The target is a DUF7660 domain-containing protein from Bacteroidota.

Target sequence: MGNNTLPEEVTDRKSFVEFCNSLRTEFNADNDSWKNNTLSTFLEALESYANDIQGYYNNNHLGINADIPTWRTFAAILRGASIYE

Starting minibinder sequence: SREEDLRTIKEIKDKAAYLKKASLTDDEKLQGLRALRFQVLILIMSQKDPEIKKILEEIEDDLDETIDKLEEKRGIKPSPRRQRARARRAAR

Computed backbone of the complex, before any changes:
């Protein structure tokens, strides 16, 4: 929670790899902290949040178009999939 | 602090009211309301003050009702994930 790499800090392939490592480390340390802690529930949440993330960008006035593929948006979708319902 | 939490609650309620405006399409309303509901969920998970947590849970319930009505209006199948989460909270 307090030590998680923030998706807005993920700007290139190297930082995305580091972000993926932080997700894996978090899951391995306490997988019950993820509401979606099976492959099936995680992938379902990934699909759902990828569909809805433009609403998050709009609500917070970030000026980001989710249809543009960026490392930031990929990281944000992965981060959200751990708990999105 | 309590003051910061109450300010955040007001901001969330203002966003919810804005998202319900007729000037938005139903798809825009749904995207925004689903994302706002997710923000509320994150806040509930980290909240230690039971009074603030209860207020946030009531906001989540109101958002769920609004999303349900819009999905029904649009003929969109309700999310099983969201409905299961609602059932778990109601059973507490």
């Amino acid at each position: 929670m307090g030590n998680n790499t923030l998706p807005e800090e993920v700007t290139d392939r190297k930082s995305f790899v580091e972000f993926c490592n932080s997700l894996r480390t978090e899951f391995n340390a306490d997988n019950d902290s993820w509401k979606n802690n099976t492959l099936s529930t995680f992938l379902e949440a990934l699909e759902s949040y990828a569909n809805d993330i433009q609403g998050y960008y709009n609500n917070n006035h970030l000026g980001i178009n989710a249809d543009i593929p960026t490392w930031r948006t990929f990281a944000a979708i992965l981060r959200g999939a751990s708990i999105y319902e | 602090s309590r003051e910061e939490d109450l300010r955040t609650i007001k901001e969330i309620k203002d966003k919810a009211a804005y998202l319900k405006k007729a000037s938005l399409t139903d798809d825009e309303k749904l995207q925004g309301l689903r994302a706002l509901r997710f923000q509320v969920l994150i806040l509930i998970m980290s909240q230690k003050d039971p009074e603030i947590k209860k207020i946030l849970e009531e906001i989540e319930d109101d958002l769920d009702e609004t999303i349900d009505k819009l999905e029904e209006k649009r003929g969109i199948k309700p999310s099983p994930r969201r409905q299961r989460a609602r059932a778990r909270r109601a059973a507490r």

All structures and binding outcomes below are predictions drawn from modelled interfaces, and none has been measured.

## Mutant 1: position 81

Here replacing the binder's arginine 81 with tryptophan lowers predicted binding. Arg81, on helix 4, packs against the target's Glu44 and Ala45, forms a salt bridge with Glu44, and hydrogen bonds to Asn36 and the backbone of Tyr84. Tryptophan lies against the target's Glu44 and Glu85 but makes none of those polar links. This acidic patch probably suits a flexible, positive side chain better than a neutral ring. The starting sequence remains the working design.

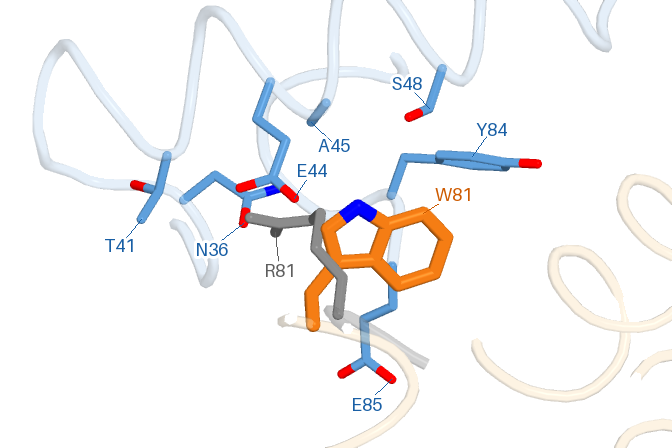
Arginine 81 to tryptophan near the target's Asn36, Glu44, Ala45 and Tyr84, with the old side chain gray, the new one orange and target residues blue. Dashes in these pictures mark polar contacts in a single prediction; the text counts only contacts that most of the models share.

## Mutant 2: position 35

According to the structural model, changing alanine 35 to serine greatly decreases binding. Ala35, on binder helix 2, rests against the target's Gly55 and Tyr56, whereas the serine mutant cannot be placed on the target with confidence. Glycine lets a neighbouring helix approach closely, and a hydroxyl in that space may lose its water without finding a new partner.

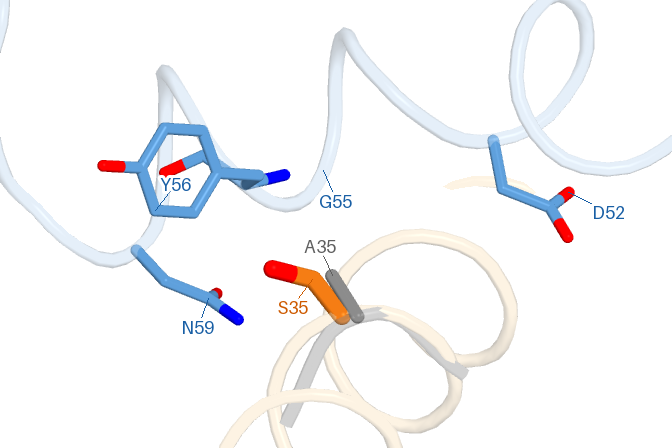
Alanine 35 to serine, laid onto the earlier design's pose, beside the target's Gly55 and Tyr56.

## Mutant 3: position 35

Next comes alanine 35 to methionine, and the predicted call is much reduced binding. No reliable pose emerges. Methionine is nonpolar like alanine but far longer, so it probably cannot fit against the target's Gly55 and Tyr56. Together with serine, it suggests that this spot needs a side chain both small and nonpolar. Alanine stays.

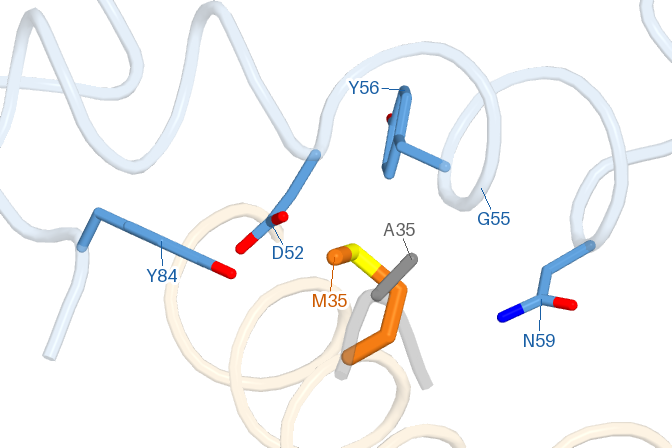
Alanine 35 to methionine, with the target's Asp52, Gly55, Tyr56 and Asn59.

## Mutant 4: position 37

The binder with arginine 37 changed to histidine is predicted to fall far short of the working design. Arg37, on helix 2, only grazes the target's Glu85, yet the mutant has no dependable pose. Histidine is shorter and mostly uncharged, so attraction to the glutamate may be lost, but so light a contact does not explain so large a drop.

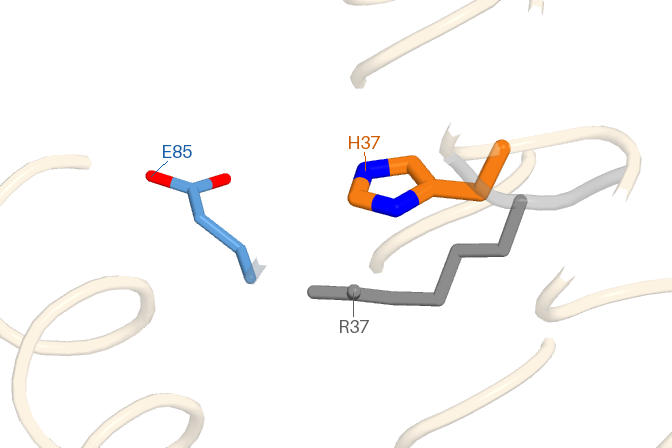
Arginine 37 to histidine near the target's Glu85.

## Mutant 5: position 31

With glutamine 31 changed to aspartate, modelled binding weakens sharply. Gln31, on binder helix 2, hydrogen bonds to the backbone of the target's Asn51. The mutant's placement is uncertain, but chemistry offers a likely reason: aspartate is shorter, cannot donate a hydrogen bond, and brings negative charge toward the target's Asp52.

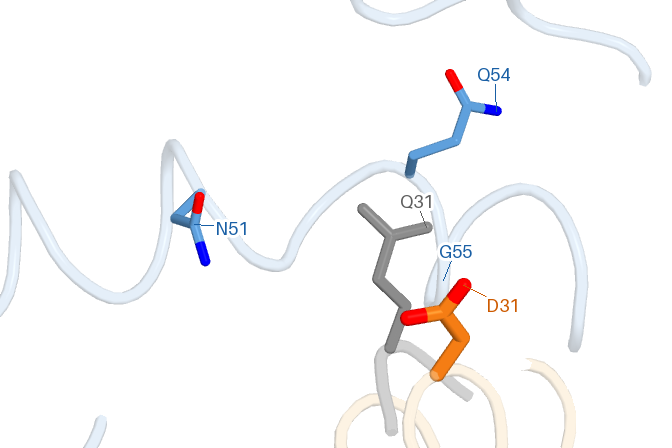
Glutamine 31 to aspartate, with the target's Asn51, Gln54 and Gly55.

## Mutant 6: position 38

Changing phenylalanine 38 to serine yields a binder expected to grip the target far less firmly than the working design. From helix 2, Phe38 nestles among the target's Tyr49, Gly80, Ile83 and Tyr84. A small, polar serine would leave this hydrophobic pocket largely empty, which may be why the model finds no convincing complex.

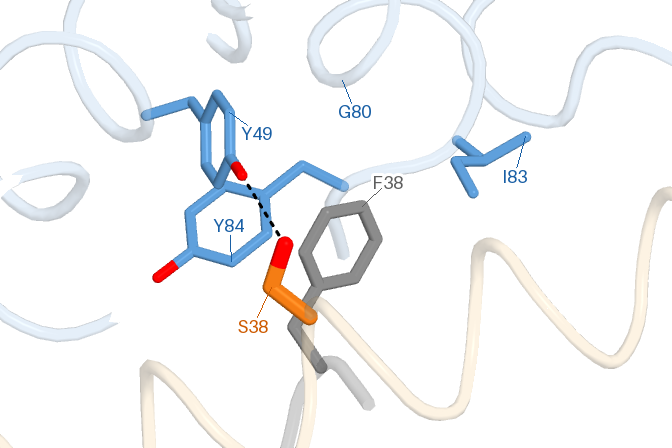
Phenylalanine 38 to serine among the target's Tyr49, Gly80, Ile83 and Tyr84.

## Mutant 7: position 36

Here replacing the binder's leucine 36 with isoleucine greatly lowers predicted binding. Leu36 only brushes the target's Asn59, and the mutant gives no trustworthy pose, so the contacts leave the result unexplained. Isoleucine branches closer to the backbone and could disturb how helix 2 packs within the binder, though that is conjecture.

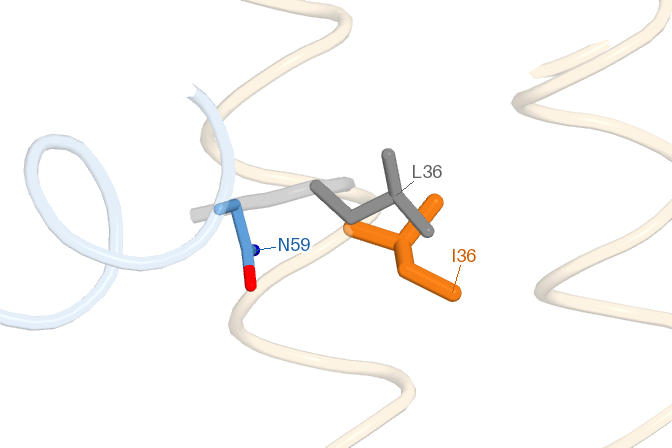
Leucine 36 to isoleucine near the target's Asn59.

## Mutant 8: position 34

According to the structural model, changing arginine 34 to tyrosine decreases binding by a wide margin. Arg34, on binder helix 2, lies against the target's Asp52 and forms a salt bridge with it. With tyrosine, the binding arrangement is unresolved. A neutral ring cannot balance the aspartate's charge, and losing that pairing is a plausible cause.

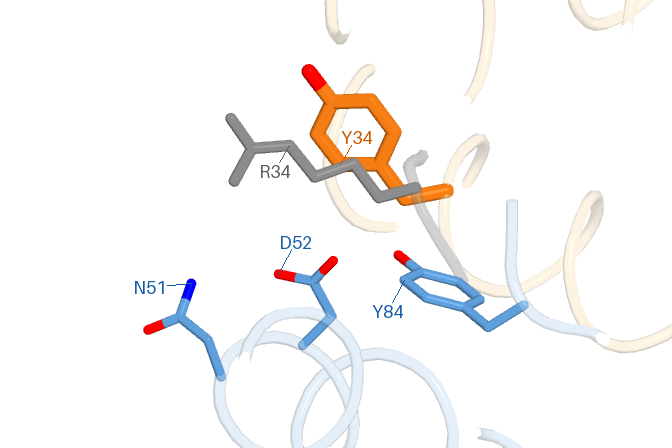
Arginine 34 to tyrosine, with the target's Asn51, Asp52 and Tyr84.

## Mutant 9: position 38

For phenylalanine 38 to isoleucine, the predicted call is severely reduced binding. As with serine, the model cannot settle on a pose. Isoleucine is hydrophobic, so that property alone seems insufficient. The pocket lined by the target's Tyr49, Gly80, Ile83 and Tyr84 probably needs the reach and flat face of an aromatic ring. Phenylalanine stays.

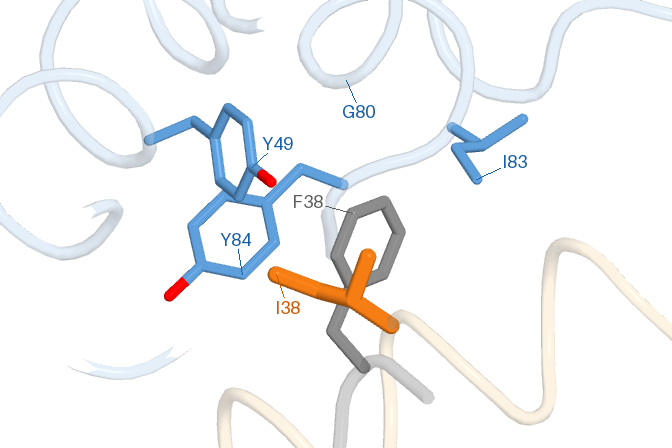
Phenylalanine 38 to isoleucine among the target's Tyr49, Gly80, Ile83 and Tyr84.

## Mutant 10: position 15

The binder with lysine 15 changed to asparagine is predicted to outbind the working design. Lys15, on helix 1, hydrogen bonds to the target's Asn60, while the shorter asparagine only just reaches Asn59. Elsewhere, the binder's Gln39 gains a hydrogen bond to the target's Asn59. The benefit may therefore be indirect, arising from how neighbouring polar groups settle. This mutant becomes the working design.

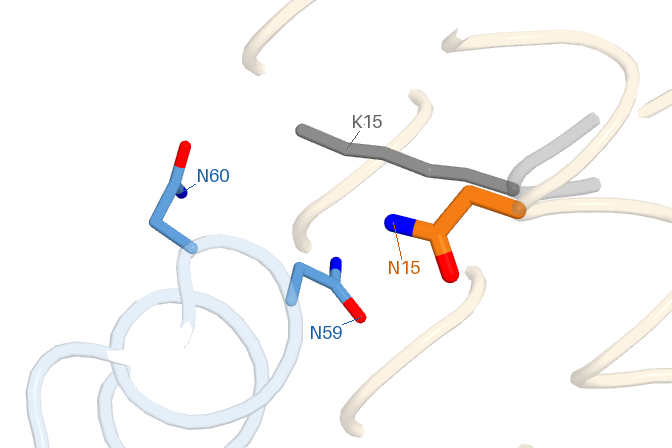
Lysine 15 to asparagine beside the target's Asn59 and Asn60.

## Mutant 11: position 31

With glutamine 31 changed to alanine, predicted binding weakens drastically. The mutant has no well-defined pose, and alanine cannot supply glutamine's hydrogen bond to the backbone of the target's Asn51. Because alanine is uncharged, repulsion cannot account for both results at this position. A missing hydrogen bond donor of the right length fits both.

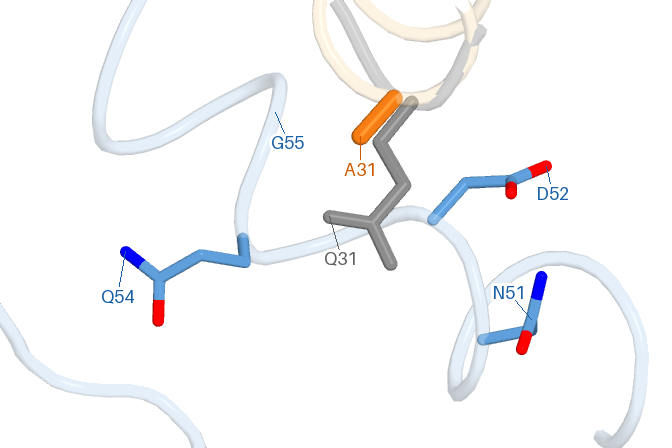
Glutamine 31 to alanine, laid onto the earlier design's pose, with the target's Asn51, Asp52, Gln54 and Gly55.

## Mutant 12: position 84

Changing the binder's arginine 84 to lysine yields a design expected to hold the target less firmly. Arg84, on helix 4, makes glancing contact with the target's Glu44, and lysine makes no lasting contact with the target. Both are positive, so arginine's extra reach may matter, although the contact is thin evidence. Arginine stays.

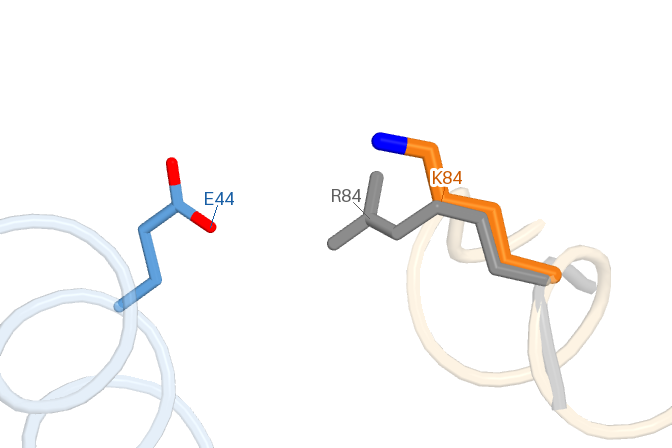
Arginine 84 to lysine near the target's Glu44.

## Mutant 13: position 41

Here replacing the binder's leucine 41 with glutamine raises predicted binding. In the working design, Leu41 on helix 2 packs against the target's Lys35 and Glu85, whereas glutamine merely skims Glu85. Meanwhile, the binder's Arg81 trades its hydrogen bond to the target's Asn36 for one to Ser48. A polar side chain may suit these charged surroundings better, or the shift at Arg81 may help; the two effects cannot be separated. Gln41 joins Asn15 in the working design.

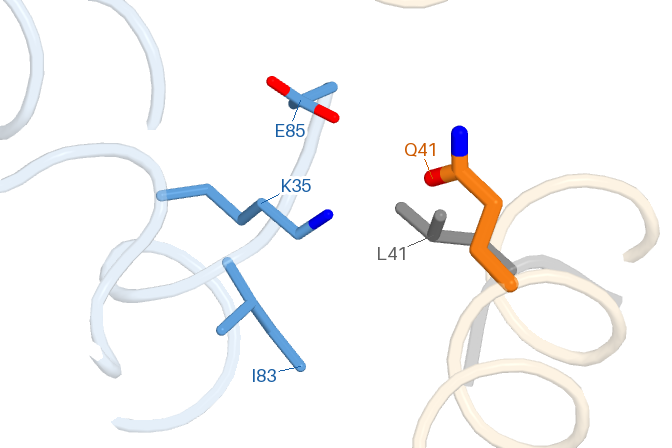
Leucine 41 to glutamine, with the target's Lys35, Ile83 and Glu85.

## Mutant 14: position 39

According to the structural model, changing glutamine 39 to asparagine decreases binding. Gln39, on binder helix 2, now packs against the target's Tyr56 and hydrogen bonds to Asn59 and Asn60. Asparagine keeps only the packing, probably because its amide sits on too short a stalk.

The change also spreads. The binder's Asn15 loses the packing and backbone hydrogen bond it has by now formed with the target's Asn59, and Arg81 loses its salt bridge to the target's Glu44. A new hydrogen bond from the binder's Gln41 to the backbone of the target's Glu85 evidently does not compensate.

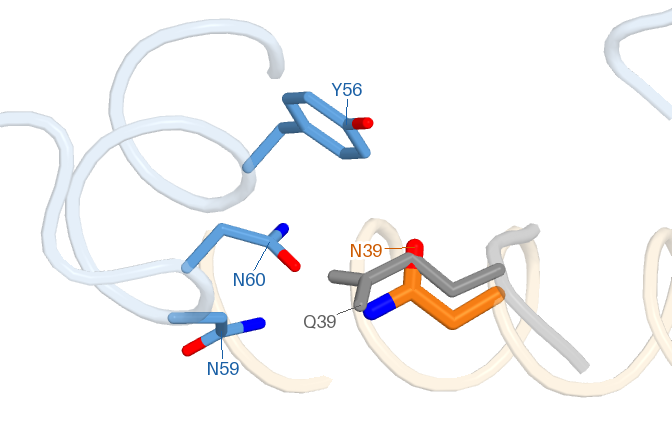
Glutamine 39 to asparagine, with the target's Tyr56, Asn59 and Asn60.

## Mutant 15: position 15

Turning to asparagine 15 to arginine, the predicted call is enhanced binding. Asn15 packs against the target's Asn59 and hydrogen bonds to its backbone. Arginine also packs there and hydrogen bonds to the same residue, though no longer through the backbone. Its long arm and broad tip may engage Asn59 more comfortably. Charge alone is an unlikely explanation, since the original lysine is positive too. Arg15 is carried forward with Gln41.

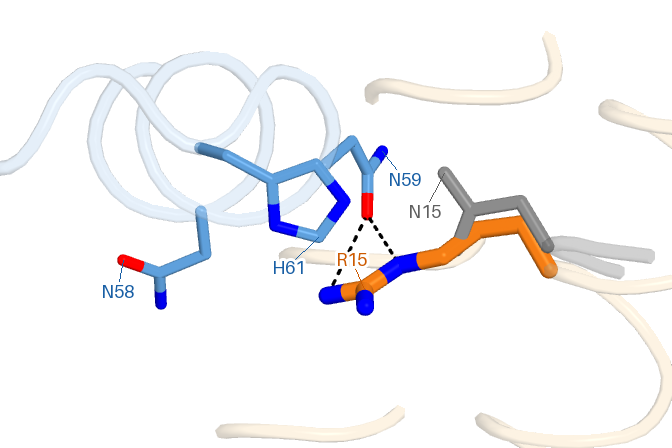
Asparagine 15 to arginine, with the target's Asn58, Asn59 and His61.

## Mutant 16: position 39

The binder with glutamine 39 changed to alanine is predicted to underperform the working design by a large margin. No credible pose is found. Alanine cannot hydrogen bond to the target's Asn59 and Asn60, and offers little surface to Tyr56. Asparagine, which keeps the packing, costs less, suggesting that both packing and hydrogen bonding contribute.

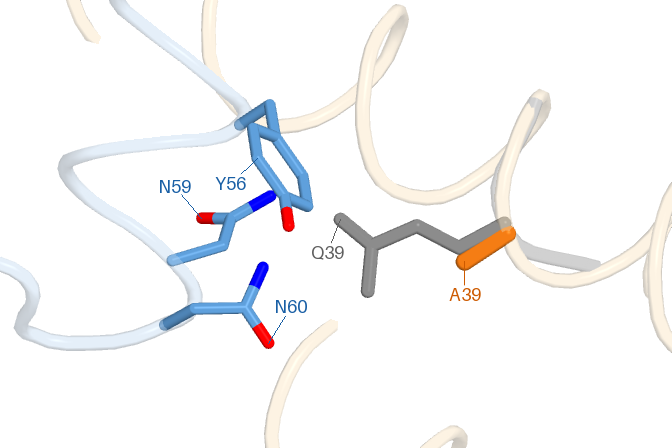
Glutamine 39 to alanine, with the target's Tyr56, Asn59 and Asn60.

## Mutant 17: position 34

With arginine 34 changed to threonine, modelled binding weakens greatly. Threonine still touches the target's Asp52, but the salt bridge is gone. The binder's Gln31 leaves the target's Asn51 backbone to pack against Gly55 and hydrogen bond to Asn58. Binder Arg81 loses its bond to the target's Ser48, while Arg15 gains one to the Asn59 backbone. Since both bulky tyrosine and small threonine fare poorly, the missing positive charge is the likeliest common cause.

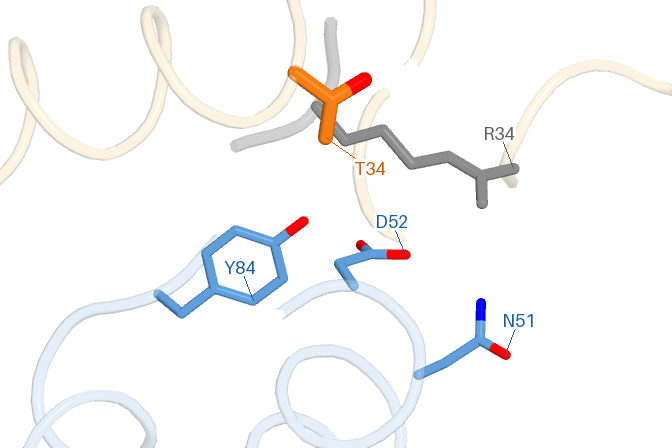
Arginine 34 to threonine, with the target's Asn51, Asp52 and Tyr84.

## Mutant 18: position 72

Changing glutamate 72 to lysine yields a binder expected to grip the target about as firmly as the working design. Neither side chain, on binder helix 3, keeps any contact with the target, which is probably why even a charge reversal matters so little. The replacement is not kept.

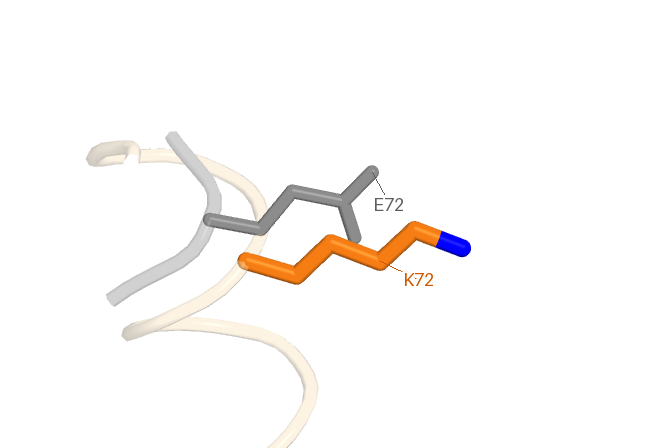
Glutamate 72 to lysine, with no target residue close enough to be drawn.

## What the predictions favor

The best design is mutant 15, which differs from the start by lysine 15 to arginine and leucine 41 to glutamine. It is predicted to bind far better than the start, with a confidently modelled interface.

Final sequence: SREEDLRTIKEIKDRAAYLKKASLTDDEKLQGLRALRFQVQILIMSQKDPEIKKILEEIEDDLDETIDKLEEKRGIKPSPRRQRARARRAAR

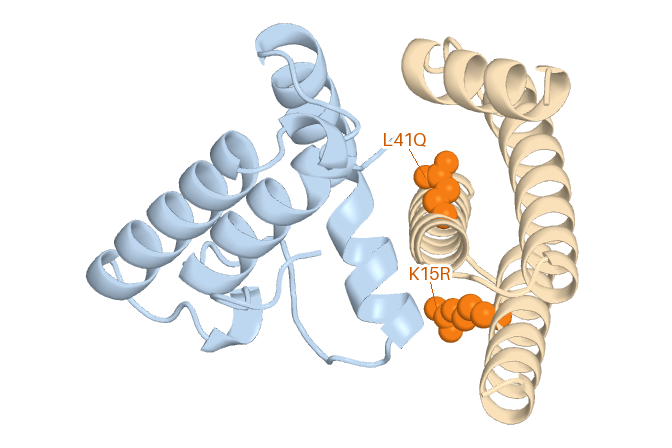
The whole final complex, with the target pale blue, the binder pale orange and the side chains that differ from the start shown as orange spheres.

Binder helix 2 carries most of the interface. The predictions favor an aromatic ring at 38 against the target's Tyr49, Ile83 and Tyr84, a small nonpolar alanine at 35 against Gly55 and Tyr56, and a positive arginine at 34 for Asp52. They favor full-length glutamines at 31, for the target's Asn51 backbone, and at 39, for Tyr56, Asn59 and Asn60. Leucine at 36 and arginine at 37 are also preferred, for less clear reasons, although Arg37 ends up hydrogen bonded to the target's Glu85 backbone.

At the edges, the models favor arginine at binder position 15 for the target's Asn59, polar glutamine at 41, and arginines at 81 and 84 near the target's Glu44. In the final complex, Arg81 packs against the target's Glu44 and Ala45 and hydrogen bonds to Ser48. The binder's Gly32, Met45, Ala85 and Arg88 also contact the target, but remain untested.

The predictions argue against adding bulk or polarity at 35, removing the ring at 38, shortening the glutamines at 31 and 39, and giving up the arginines that face acidic target residues. Even conservative replacements such as leucine to isoleucine or arginine to lysine can cost predicted binding, while the gains come from the rim of the interface.